# Shaping a nanobody against the XisI protein

The target is the bacterial XisI protein: MEKIVTCYQTCIKRVLSAYQELNTEWSKVELIFDDEHRHYMAYRVGWFKHKRIHFCLVHIDICDDMVIIQANNTEDLIDENLITQGIPSDKICLGLLPPDVRKSVGWANQTG

The starting nanobody, numbered sequentially like the target, is: ELQLVESGGGLVQAGGSLTVSCAASGFLIRNAYMGWSRQAPGKERELVAMINIRGTITYADTVEGRFTISRDNAKNTLYLQMNSLKPEDTAMYYCVAIAKRRVGSGLREGVYWGQGTQVTVSG

This is the structural model for those sequences.
Amino acid sequence: MEKIVTCYQTCIKRVLSAYQELNTEWSKVELIFDDEHRHYMAYRVGWFKHKRIHFCLVHIDICDDMVIIQANNTEDLIDENLITQGIPSDKICLGLLPPDVRKSVGWANQTG
Amino acid sequence: ELQLVESGGGLVQAGGSLTVSCAASGFLIRNAYMGWSRQAPGKERELVAMINIRGTITYADTVEGRFTISRDNAKNTLYLQMNSLKPEDTAMYYCVAIAKRRVGSGLREGVYWGQGTQVTVSG
Repeated sequence: MEKIVTCYQTCIKRVLSAYQELNTEWSKVELIFDDEHRHYMAYRVGWFKHKRIHFCLVHIDICDDMVIIQANNTEDLIDENLITQGIPSDKICLGLLPPDVRKSVGWANQTG
Repeated sequence: ELQLVESGGGLVQAGGSLTVSCAASGFLIRNAYMGWSRQAPGKERELVAMINIRGTITYADTVEGRFTISRDNAKNTLYLQMNSLKPEDTAMYYCVAIAKRRVGSGLREGVYWGQGTQVTVSG
């Protein structure tokens, strides 16, 4: 269990670190890696003139032995990128579906 | 504006078959995770079938072998073929999509539900 979670953390960090190259004149991508609570995020932060730029690009959690994609506001298929890095497809869950909806297809015991 | 409109619901005898449809507008279903859920009176909504962007399909155990999800990308329409229907399949059937919408120069992923189509299976 612990080795599997460390492997997932490494894969997730690789996928999210690619977004650091997407800085613009007006904004930066900030990575937020919380290994203790298993939260992994990439945010776009900045200002265009007087308009605030602040939104989540990707938010991924690890819950037990599952990888939960909580948000993907990029053009990429984050689940496929995670699979390419080595995370099994049956260990990836779409967090936008309510937990009770997810249970009926065998995604039970994943939390939000 | 993203919309999902279900149709094809109705009354059918136990053991019969029915196909429900979901017409999507405002996005291409080939770029979305598409699915069907249902809610019977007094019960929680449950996912019945889901098809991901690559075409991988997952069914709930209660319908596997009897129901078939499919999509027609040219018509931008999702289908659920329901065979060997049982009274416990009686429910409002909802189309669901996980799709991305352009907001300014960015994207926002969201969950979108249809208004539902009633399927009633009489014994």

Every structure and binding outcome here comes from computation, and none has been measured.

## CDR3 and the target's N72 to L77 stretch

Problem: Should I prioritize E to Y at position 109 when choosing which binders to make?

Solution: No, predicted binding falls sharply. In the starting design, our first template, E109 of CDR3 hydrogen bonds with target N72 and N73 and rests against N72 and L96. The variant has no reliable pose, so poor room for a ring is only a possible explanation.

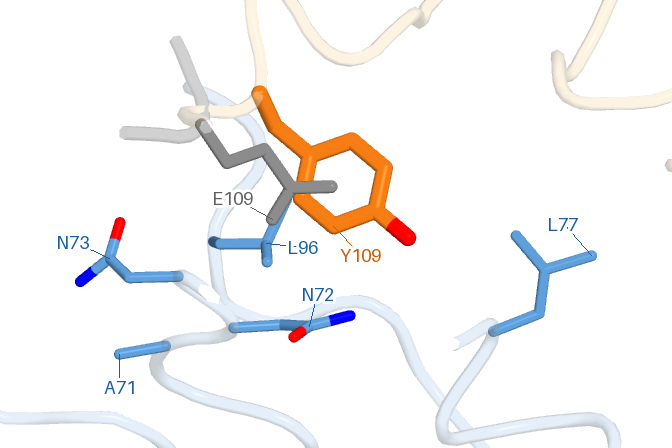
E to Y at position 109, with the old side chain in gray, the new one in orange, and target residues including N72, N73 and L96 in blue. Here and below, any dashes link polar atoms that lie close in one sampled model; the text follows the consensus of the predictions, so the two can differ.

Problem: Up, down, or flat: binding after L to F at position 107 and V to G at position 111?

Solution: Far down, the prediction says. In the template, L107 lies against target T74 and E75, and V111 against target L96. This variant cannot be placed with confidence either, and the loss could come from either mutation or both.

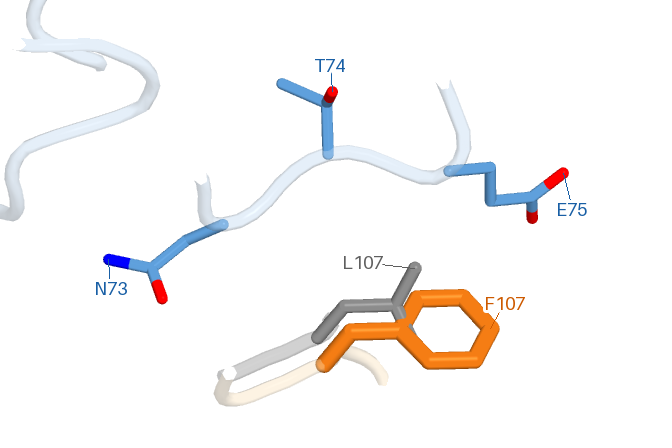
L to F at position 107, beside target N73, T74 and E75.

## CDR2 and CDR3 at acidic and nonpolar patches

Problem: I am working through a panel of designs: does R to K at position 54 make the binder stick better?

Solution: No, predicted binding stays roughly where it was, and the template keeps R54. Lysine still leans on target E80 but gives up arginine's salt bridge, which suggests that this charge pair contributes little.

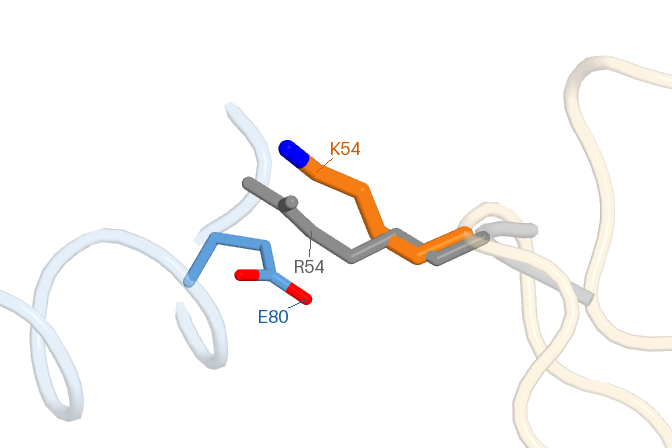
R to K at position 54, beside target E80.

Problem: Could G to H at position 106, with V to L at position 111, weaken the interaction?

Solution: Unlikely; the pair is predicted to strengthen it, and this variant becomes the template. G106 has no lasting contact, whereas histidine reaches target F55. The longer side chain at 111 trades target L96 for P98. Covering more nonpolar surface may explain the gain, though neither mutation is tested alone.

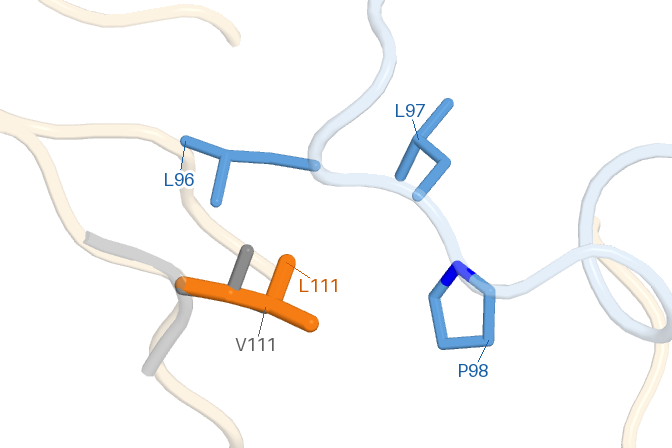
V to L at position 111, near target L96, L97 and P98.

Problem: What is your best estimate: does R to K at position 102 strengthen, weaken or preserve binding?

Solution: It preserves binding, by this estimate, and the template is unchanged. R102 forms a salt bridge with target E75, while lysine finds no stable partner. This bridge also appears dispensable, perhaps because water competes well for the charges.

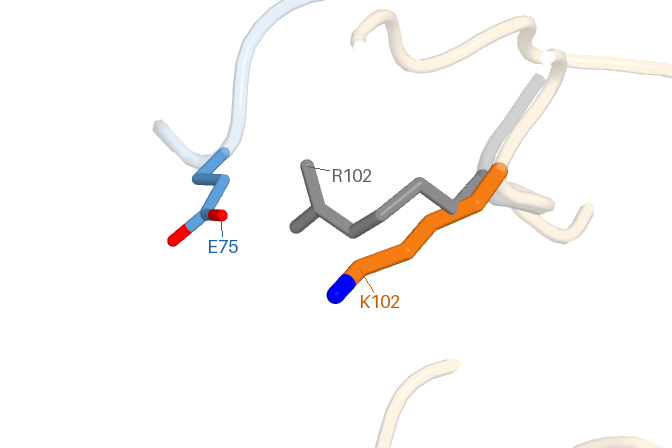
R to K at position 102, beside target E75.

Problem: Should I expect I to P at position 53, with H to W at position 106, to boost binding?

Solution: Yes, a boost is predicted, and both mutations join the template. Proline keeps isoleucine's contact with target L77. Where histidine touches only F55, tryptophan spreads across the target's strand residues R44, I53 and F55, a surface that plausibly suits its broad ring.

Elsewhere, binder Y33 and R54 gain contact with target L77, and binder W113 with target P98. Binder T58 leaves target V105, and E109 loses its hydrogen bond to the target's N72 backbone. The credit belongs to the pair of mutations together.

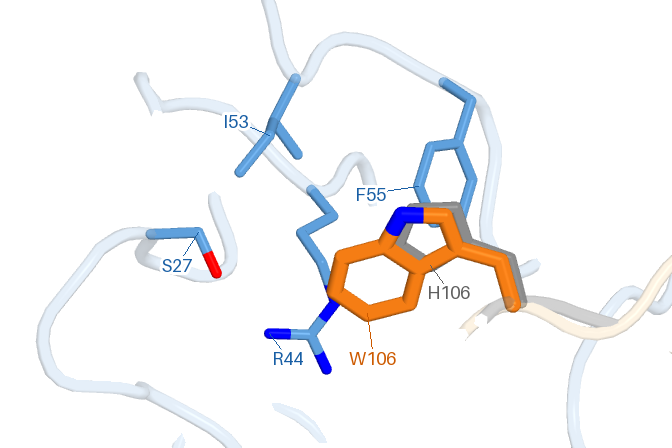
H to W at position 106, with target S27, R44, I53 and F55.

## Around target D79 and F55

Problem: Should I prioritize Y to H at position 33 together with P to M at position 53?

Solution: No, deprioritize it; computed binding falls. Y33 in CDR1 sits against target L77, D79 and L94 and hydrogen bonds to D79, while histidine retains only L94. Methionine, like proline, touches target L77. Binder M50, T58 and A60 pick up contacts as W113 loses target P98. Histidine's shorter reach is a likely cause, but methionine may share the blame.

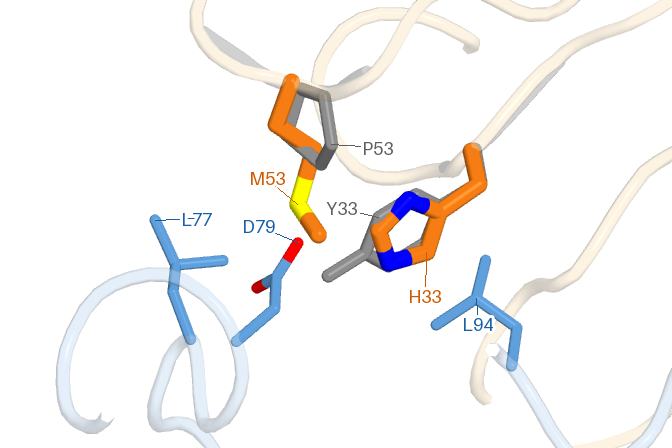
Y to H at position 33 and P to M at position 53, with target L77, D79 and L94.

Problem: Up, down, or flat: binding after W to E at position 106 and L to R at position 107?

Solution: Steeply down, as modelled. Glutamate keeps target F55 but lets go of target R44 and I53. Arginine loses leucine's contact with target T74 and forms a salt bridge with E75, while binder R102 loses its own bridge there. Binder R108 also leaves F55, although E109 regains its bond to target N72. The new charges seem a poor exchange for nonpolar packing.

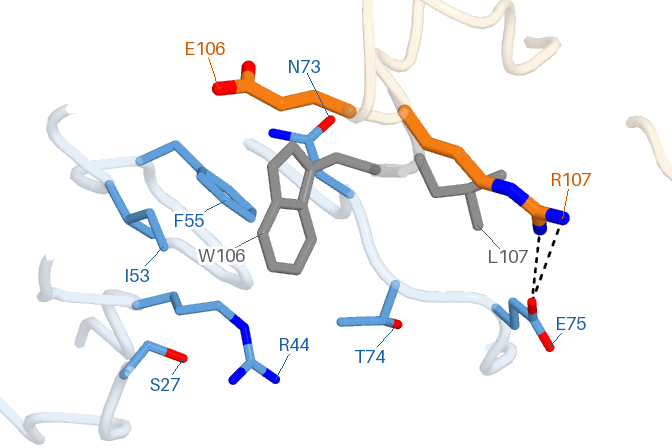
W to E at position 106 and L to R at position 107, with target residues including R44, I53, F55 and E75.

Problem: I would appreciate your view: does N to K at position 52 make the binder stick better?

Solution: Yes, it improves predicted binding, and the variant becomes the template. N52 in CDR2 hydrogen bonds to target E80, whereas lysine forms a salt bridge with neighboring D79. This mutation stands alone, so the gain is its own. A long, positive side chain probably complements this acidic part of the target's helix.

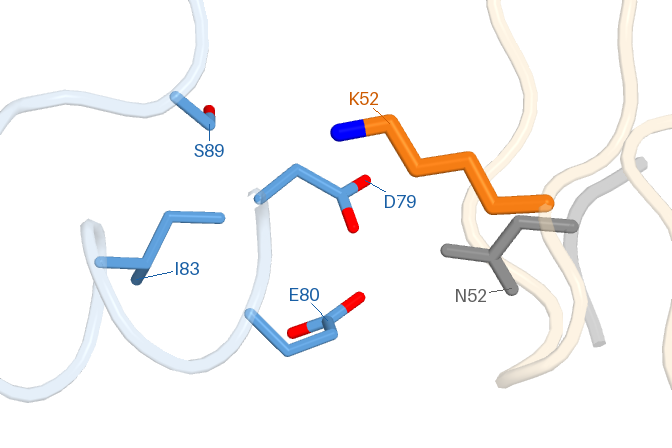
N to K at position 52, with target D79, E80, I83 and S89.

## The end of CDR2 and the CDR3 backbone contacts

Problem: Could T to I at position 58, with R to V at position 108, weaken the interaction?

Solution: Unlikely; it is expected to stay similar, and neither mutation is kept. T58 touches target V105 in the current template, and isoleucine adds target W107. Valine loses arginine's contact with target F55 and only grazes N73. The effects may cancel, or both may be small.

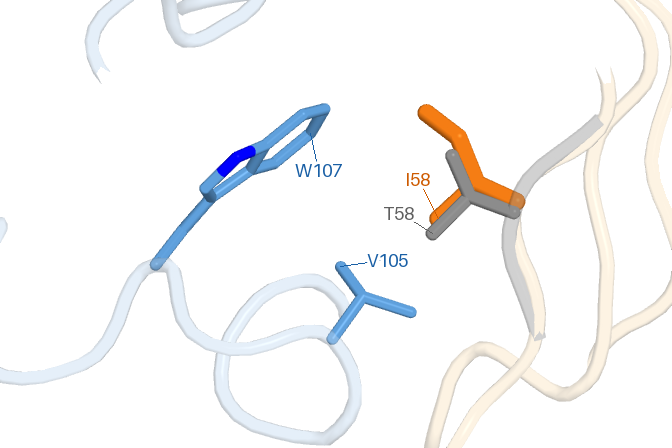
T to I at position 58, beside target V105 and W107.

Problem: By your best estimate, does R to V at position 102, with E to H at position 109, strengthen, weaken or preserve binding?

Solution: It weakens binding, by this estimate. Valine drops the salt bridge to target E75. Histidine hydrogen bonds with target N72 and N73 but loses L96. Binder K100 gives up its hydrogen bonds to the target backbone at T74 and D76, and new salt bridges, from K100 to target E75 and from R54 to target E80, do not compensate. Since the bridge from 102 appears dispensable, position 109 is the likelier cause.

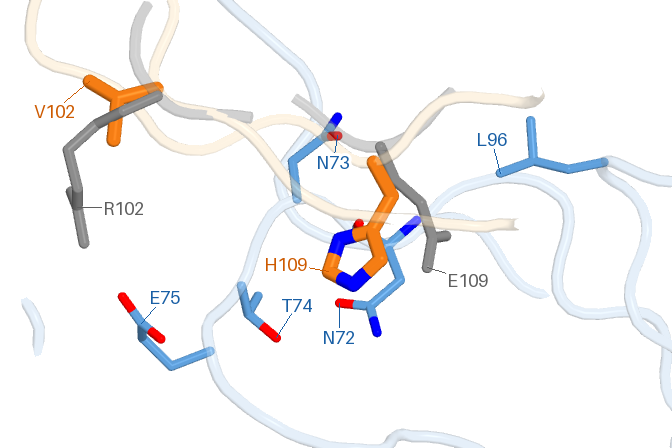
R to V at position 102 and E to H at position 109, with target residues including N72, E75 and L96.

Problem: Should I expect a boost from P to Y at position 53 and E to W at position 109?

Solution: No, expect a large decline. Tyrosine still meets target L77, though binder R54 no longer does. Tryptophan exchanges target L96 for L77 and hydrogen bonds with N72, N73 and T74. Yet binder K100 again loses its bonds to the target's T74 and D76 backbone. A ring at 109 may disturb its neighbors, however good its own contacts look.

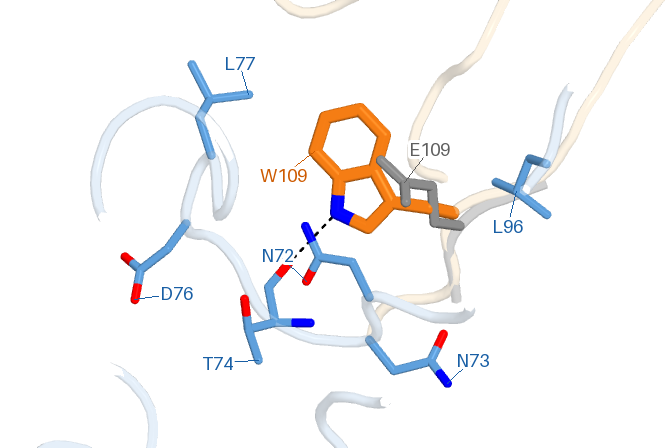
E to W at position 109, with target residues including N72, T74, D76 and L77.

Problem: Should I prioritize Y to G at position 59?

Solution: There is no particular reason to; predicted binding is about the same, and Y59 stays. Tyrosine only brushes target V105, and glycine makes no consistent contact. The pose shifts: binder L47 reaches target K103 and W107, and K52 bridges to target E80. Meanwhile binder Y33, E44 and L47 lose interactions with target L77, D100 and V101, respectively. These changes seem to balance.

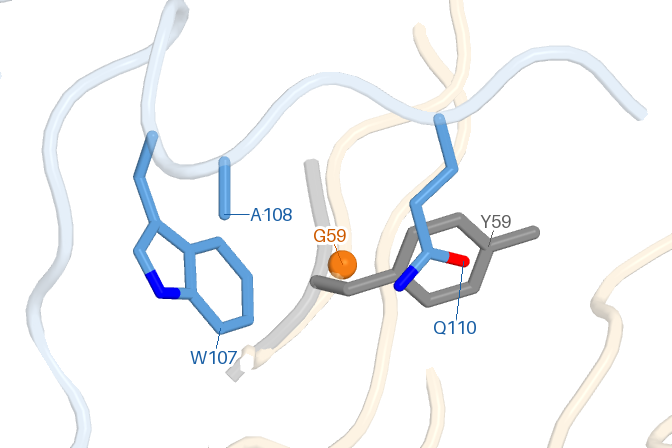
Y to G at position 59, near target W107, A108 and Q110.

Problem: Up, down, or flat: binding after R to Q at position 108?

Solution: Flat, in the prediction, so the template keeps R108. Glutamine leaves target F55 and just skims N73, as valine does. With no second mutation involved, this is clearer evidence that arginine's contact with F55 adds little.

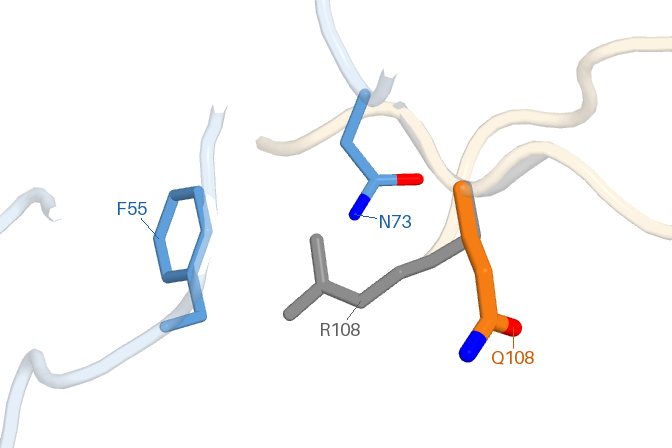
R to Q at position 108, with target F55 and N73.

## The CDRs around target L77

Problem: For my panel, does R to Y at position 54, with K to H at position 100, make the binder stick better?

Solution: No, it makes predicted binding much worse. Tyrosine keeps arginine's contacts with target L77 and E80. K100 hydrogen bonds to the target backbone at T74 and D76, whereas histidine bonds at N72 and T74. Binder E109 gains a bond to target N72, and L111 gains contact with target L96. Lysine's reach and charge may suit the loop's carbonyls better, but the contacts alone do not explain so large a drop, and tyrosine could contribute.

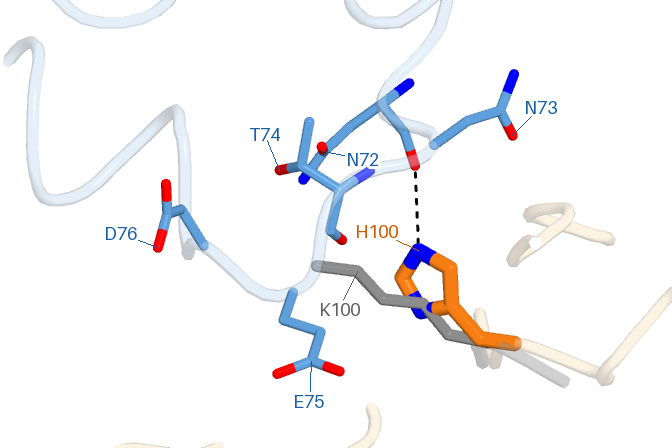
K to H at position 100, beside target N72 through D76.

Problem: Could Y to I at position 33, with W to L at position 106, weaken the interaction?

Solution: Yes, it is predicted to, and the template stands. Isoleucine retains target L94 but loses L77 and D79, including the hydrogen bond. Leucine retains target F55 but loses target R44 and I53. Binder M50 moves from target L97 to L94, and L107 picks up target N73. Being hydrophobic is apparently not enough at one or both positions.

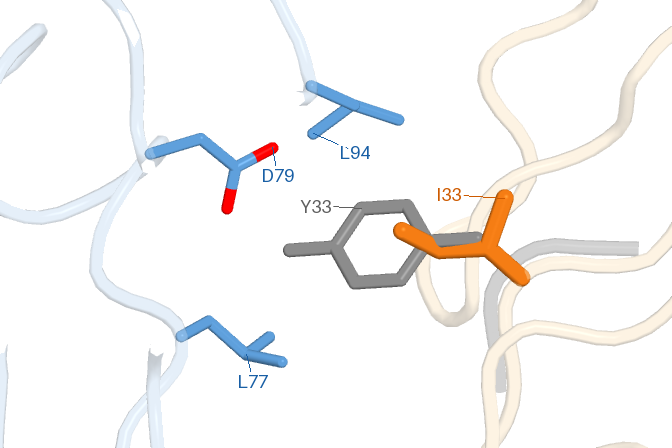
Y to I at position 33, with target L77, D79 and L94.

## The whole interface

The best design carries N to K at position 52, I to P at position 53, G to W at position 106 and V to L at position 111. It is predicted to bind far better than the start.

Its sequence is: ELQLVESGGGLVQAGGSLTVSCAASGFLIRNAYMGWSRQAPGKERELVAMIKPRGTITYADTVEGRFTISRDNAKNTLYLQMNSLKPEDTAMYYCVAIAKRRVGSWLREGLYWGQGTQVTVSG

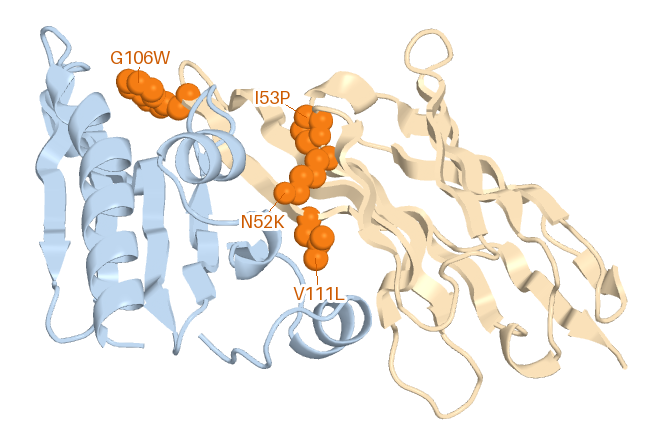
The final complex, with the target in pale blue, the binder in pale orange, and side chains that differ from the start as orange spheres.

The predictions favor large aromatic side chains on the binder: tryptophan at 106 across target R44, I53 and F55, and tyrosine at 33 spanning target L77, D79 and L94. Proline at 53 and leucine at 111 supply nonpolar contact with target L77 and P98. All these preferences come from paired mutations, so their individual weights are uncertain.

Among polar residues, the predictions favor lysine at 52 facing target D79, along with lysine at 100 and glutamate at 109 along the target's N72 to D76 stretch. Binder positions 58, 59 and 108 tolerate the changes tried, and 54 and 102 accept lysine.

They argue against rings at 109, shrinking the aromatics at 33 and 106, and the combinations that replace binder K100 or L107 or put glycine at 111. Above all, they discourage gaining a salt bridge at the cost of broad packing or hydrogen bonds to the target's backbone.